Engineer: The target is a low molecular weight phosphatase family protein from Acidobacteriota, possibly a single domain of it: MVRLTILFVCIGNSCRSPMAEAIARVLGGTMVDARSAGISPLGWVSEQTIDTLEALGYPSAGLSSKGLDEVDLGGVDIVLSLLGDRGLDHVPHSIGGRRDAWVITDPFGEDDEVYREVARELEHRIRALLSEESDLELFST

The starting design is a minibinder: QRVLTPEERLAPRLAQVFEVLRAMRELDPPSPERLLRIGVLRIRHVYREVGMSASDDEAAAIYREGMQ

Here is the predicted structure of the unmutated complex.
Amino acid sequence: MVRLTILFVCIGNSCRSPMAEAIARVLGGTMVDARSAGISPLGWVSEQTIDTLEALGYPSAGLSSKGLDEVDLGGVDIVLSLLGDRGLDHVPHSIGGRRDAWVITDPFGEDDEVYREVARELEHRIRALLSEESDLELFST
Amino acid sequence: QRVLTPEERLAPRLAQVFEVLRAMRELDPPSPERLLRIGVLRIRHVYREVGMSASDDEAAAIYREGMQ
């Protein structure tokens, strides 16, 4: 079975992209290989990110803050910048696959409600993405 | 076998915080006030991580020095 590999990119890999990875892992199940990285990794995943994910039922085990040079970039089908098109300028084209960008609010330093709002927006966007990919199911092609 | 001092453990963590803060300012700029608040929180976090402490005022001074 061929999995859809999605690489989420933000600046620090501490809030937005680890959150997206965790959510995509659950919503996509065995059909998705979710990964994340930062343009300038902070080195740790924010406690509020972990707490928000766990409160919403998304496991946080295995999440880390890492750079693009520290993640397996092989076989990436979709590169998703969470800071708009500017983020894509920092992702090598050699990665391959489709490139896309979302503008997602950076919740760091904000109240828990902002973290939940970001999670809900990511849930919505990831569901839409996976629905499109499922309609275009290409296992044998 | 040499044990690193808290200051030696702090230095690379603090440098990484400033790399991230500068990337934020360039790529996804918050207001200057919000960036300062984020900076203070992150600086205090890495201080605590190595067993040190910094007040809000001390962290703000560190932030201003590093973001010049």

Analyst: All structures and effects on binding here are computed judgments of a modelled interface, not measurements.

Engineer: What does V20I do in the binder's first helix?

Analyst: It is predicted to be damaging. Valine rests against the target's S40 and L42, but with isoleucine no reliable binding arrangement emerges. There may be little room for a longer side chain. Valine stays.

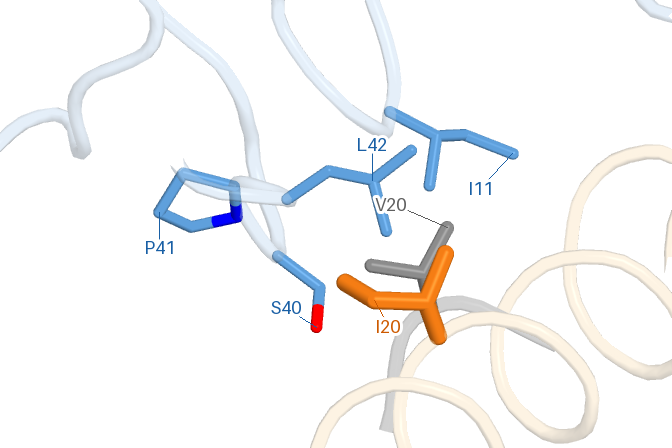
V20I near the target's I11, S40, P41 and L42, with the old side chain gray, the new one orange and target residues blue. These views use one predicted model apiece and draw its polar contacts as dashes; a bond that most other predictions lack is treated as absent in the text.

Engineer: And R34Q, in the second helix?

Analyst: The prediction is strongly damaging, so arginine remains. It hydrogen-bonds to the target's backbone at D106 and F108 and lies against E110, forming a salt bridge. With glutamine, the complex cannot be modelled confidently, perhaps because a shorter, neutral side chain cannot hold this acidic loop.

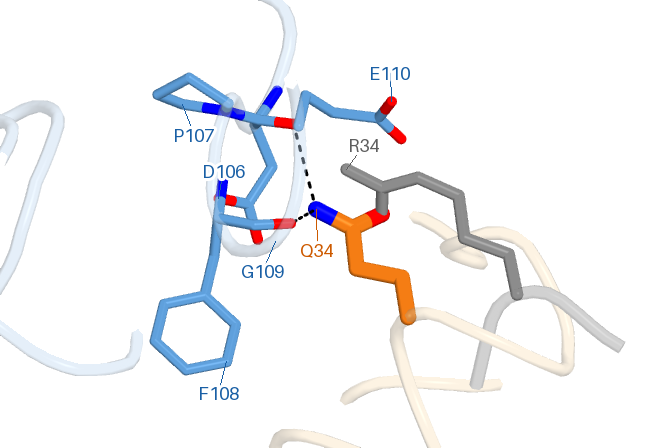
R34Q beside target residues D106 through E110.

Engineer: What about P29R, in the loop between those helices?

Analyst: That is predicted to be highly advantageous, and becomes the best design so far. Proline only grazes the target's R86, whereas arginine lies against it despite their like charges. The binder's L27 gains contact with the target's I11 and R86, although hydrogen bonds from binder positions 16, 19 and 26 disappear. Better packing may outweigh those losses.

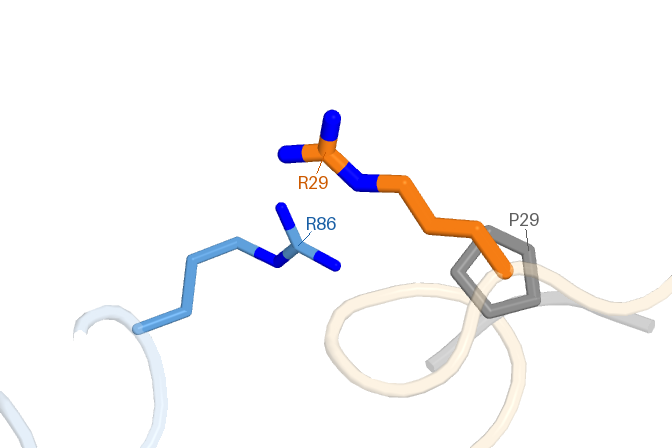
P29R with the target's R86.

Engineer: How does R34Y fare on that background?

Analyst: It is predicted to be severely damaging and is dropped. Arginine's bonds to the target's D106, F108 and E110 give way to an uncertain placement of the binder. Tyrosine is large and polar but, like glutamine, uncharged, suggesting a need for arginine's charge and hydrogen-bond donors.

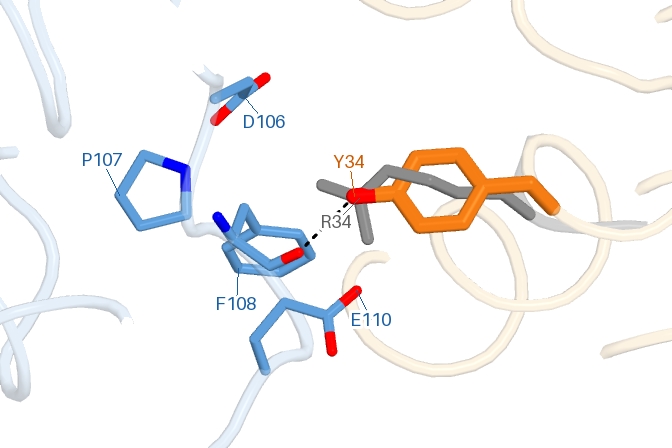
R34Y near the target's D106, P107, F108 and E110.

Engineer: What happens with E19P, in the first helix?

Analyst: This mutation is predicted to be damaging, so glutamate stays. Either residue only brushes the target's S40, but the binder's Q16 loses its hydrogen bond to the backbone of target P41. Proline lacks a backbone NH and may distort the helix here.

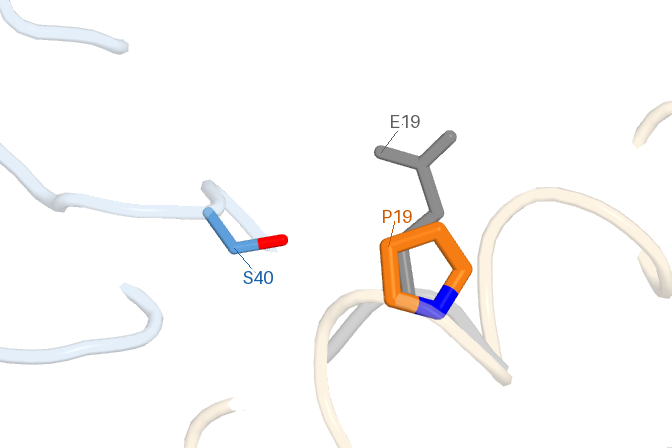
E19P beside the target's S40.

Engineer: What about A23L together with Y63F?

Analyst: The pair is predicted to be advantageous, and both carry forward. Alanine hardly reaches the target's I11 and S40, while leucine nestles against I11 and I39. The binder's Q16 and E19 gain hydrogen bonds to S40, though its M24 loses contact with I11 and its L27 a bond to R86. Position 63, in the third helix, has no lasting target contact either way. Filling a hydrophobic patch could explain the gain, but neither mutation is assessed alone.

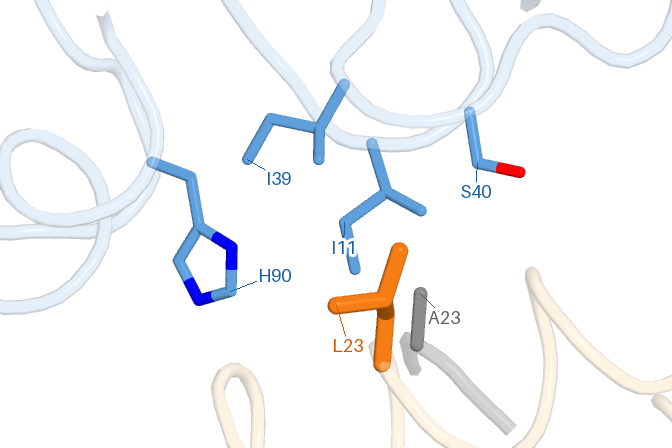
A23L among the target's I11, I39, S40 and H90.

Engineer: And next door, M24Q?

Analyst: Glutamine is predicted to be advantageous, giving a new best design so far. Methionine only skims the target's I11 and D106. Glutamine leans on I11 and hydrogen-bonds to D106, so its amide seems suited to this boundary between greasy and charged surfaces. The binder's R13 also gains a bond to the target's backbone at L42, while its Q16 loses one at S40.

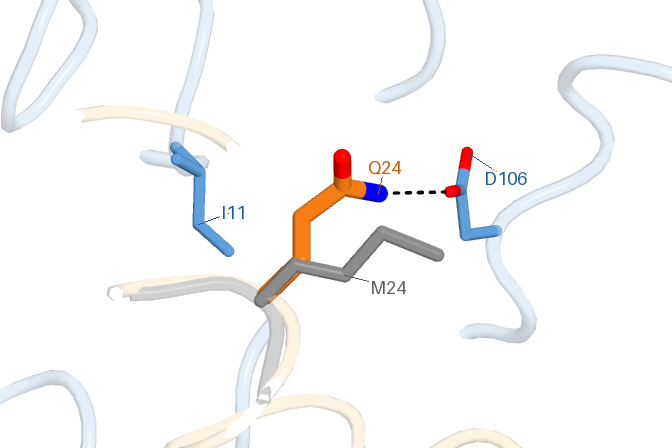
M24Q with the target's I11 and D106.

Engineer: What does V20P do?

Analyst: It is predicted to be tolerated, with no real gain, so valine stays. Proline keeps contact with the target's S40 and L42 but not I11. Elsewhere, the binder's R42 reaches target W44, while the binder's E26 and R34 lose bonds to H90 and D106, respectively. Compactness may be what proline offers over isoleucine, though their backgrounds differ.

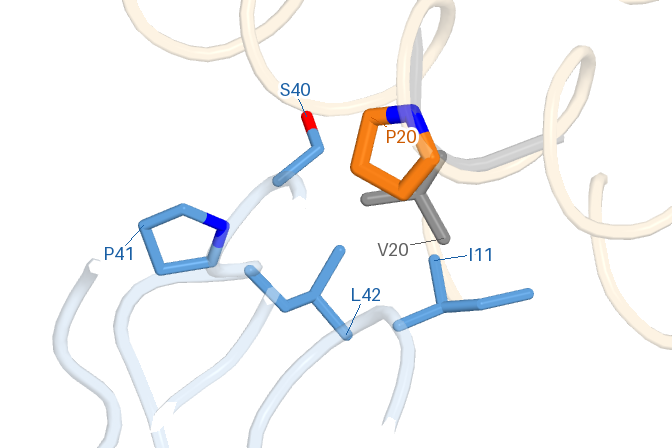
V20P near the target's I11, S40, P41 and L42.

Engineer: How about L41M in the binder's second helix?

Analyst: The prediction is neutral, and leucine remains. Both side chains rest on the target's F108, and methionine also reaches G109. Either hydrophobic residue appears adequate for covering the ring.

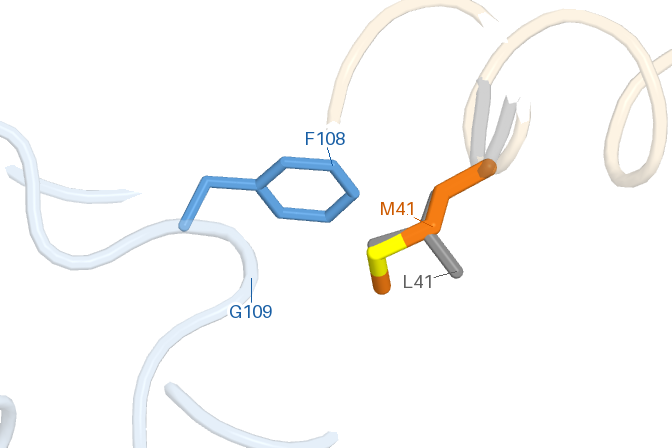
L41M beside the target's F108 and G109.

Engineer: And I38F, one turn away?

Analyst: It is predicted to be damaging and is left behind. Phenylalanine contacts the target's F108 as isoleucine does, but the binder's R34 loses its salt bridge to D106, its hydrogen bond to F108 and its packing against E110. The bulkier ring probably disturbs that arginine.

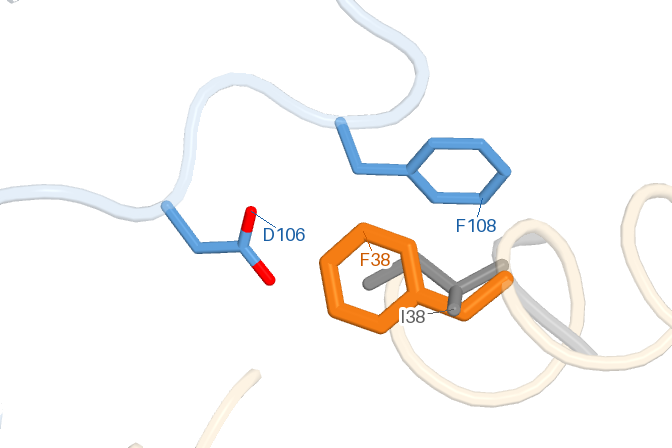
I38F near the target's D106 and F108.

Engineer: What comes of E26D in the first helix?

Analyst: Essentially no change is predicted, so glutamate is kept. Its hydrogen bond to the target's H90 disappears, and the shorter aspartate merely grazes R86. That bond seems dispensable.

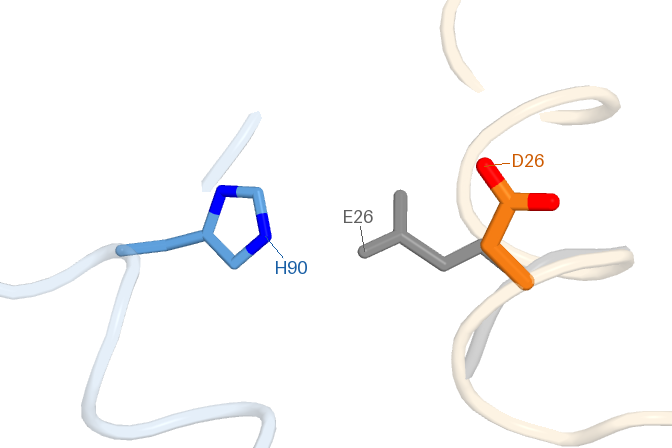
E26D with the target's H90.

Engineer: What about L23Y?

Analyst: Tyrosine is predicted to be tolerated but no better, and leucine stays. The ring retains leucine's contacts with the target's I11 and I39 and extends to S40 and H90. Leucine may already cover the useful hydrophobic surface.

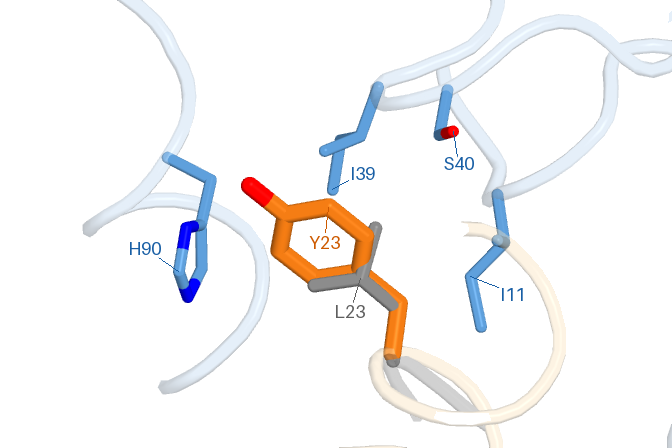
L23Y among the target's I11, I39, S40 and H90.

Engineer: And R37A, in the second helix?

Analyst: That is predicted to be tolerated, though it isn't adopted. Arginine hydrogen-bonds to the target's G109 backbone and pairs with E110, while alanine makes no persistent contact. The binder's R34 also loses its salt bridge to D106. These interactions may contribute little because water competes for them.

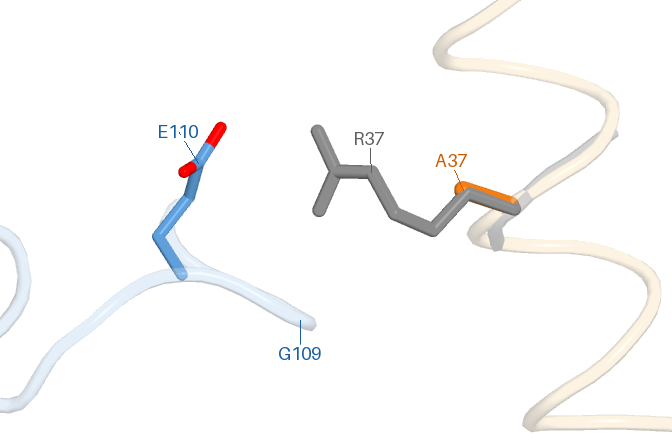
R37A beside the target's G109 and E110.

Engineer: How does the binder's R42M fare?

Analyst: It is predicted to be advantageous and joins the best design so far. Arginine, in the second helix, lies against the target's L42 and F108. Methionine keeps these contacts and adds W44, and an uncharged chain probably suits that hydrophobic cluster better. The backbone of binder E26 also regains its hydrogen bond to the target's R86.

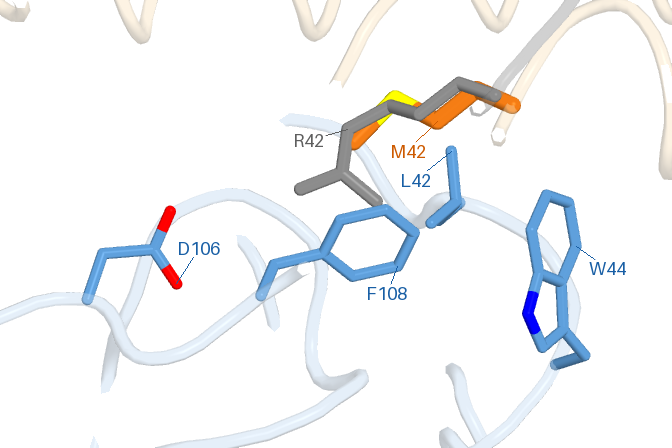
R42M near the target's L42, W44, D106 and F108.

Engineer: What does I38L do?

Analyst: The predicted effect is neutral, so isoleucine stays. Both sit against the target's F108, and leucine's similar size may be why it fares better than phenylalanine. Elsewhere, binder E19 gains a hydrogen bond to target S40, while binder V20 and E26 lose their links to I11 and R86, respectively.

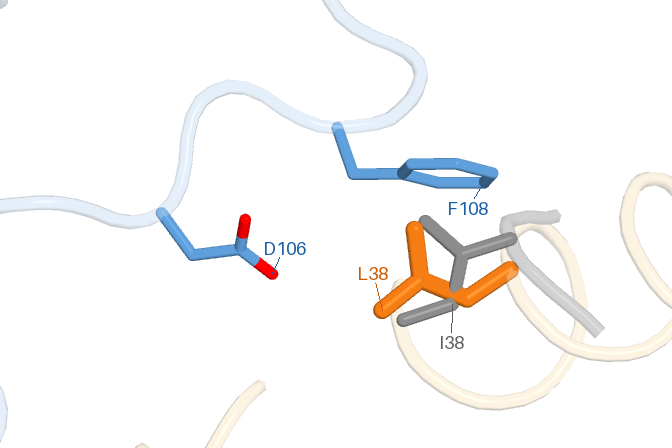
I38L near the target's D106 and F108.

Engineer: And E19M with L23F?

Analyst: Together they are predicted to be tolerated, without benefit, and neither is kept. Methionine touches the target's S40 less than glutamate does, while phenylalanine adds S40 and H90 to leucine's contacts with I11 and I39. The binder's Q16, V20 and E26 lose contacts with the target's P41, I11 and R86, respectively. Gains and losses may cancel, but the mutations' effects cannot be separated.

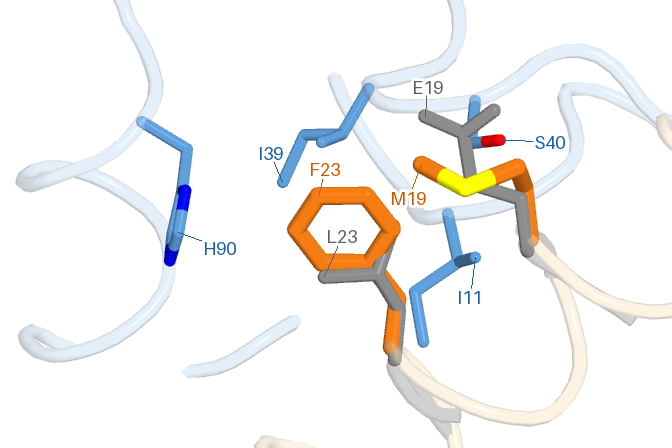
L23F and E19M near the target's I11, I39, S40 and H90.

Engineer: Which design is best overall?

Analyst: The one carrying A23L, M24Q, P29R, R42M and Y63F. It has a confidently modelled interface and is predicted to be much better than the start: QRVLTPEERLAPRLAQVFEVLRLQRELDRPSPERLLRIGVLMIRHVYREVGMSASDDEAAAIFREGMQ

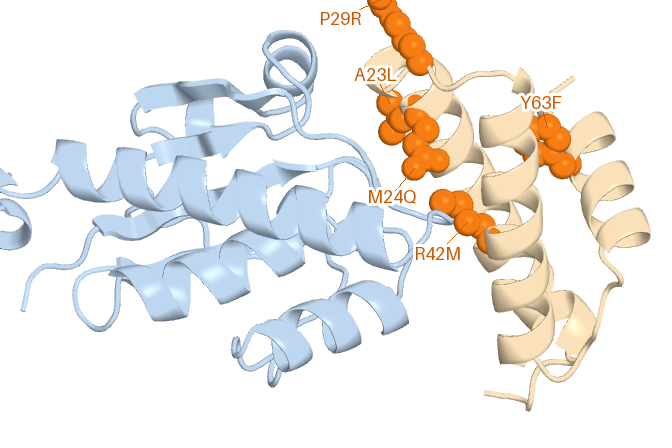
The final complex, with the target pale blue, the binder pale orange and the side chains that differ from the start as orange spheres.

Engineer: What does this target want from a binder?

Analyst: The predictions favor arginine at binder position 34, gripping the target's loop from D106 to E110. They favor aliphatic side chains at 38, 41 and 42 around the target's F108, with methionine at 42 also reaching its L42 and W44. The binder's H45 and V46 cover W44 too, though neither is varied.

Along the first helix, they favor a compact residue at 20, leucine or an aromatic at 23 against the target's I11 and I39, and glutamine at 24 bonding to D106. In the following loop, arginine at 29 packs against the target's R86. The binder's L27 contacts I11, R86 and H90, and its D28 pairs with target R16, both likewise unvaried. Binder positions 26 and 37 look more forgiving.

The predictions argue against glutamine or tyrosine at 34, isoleucine at 20, phenylalanine at 38 and proline at 19.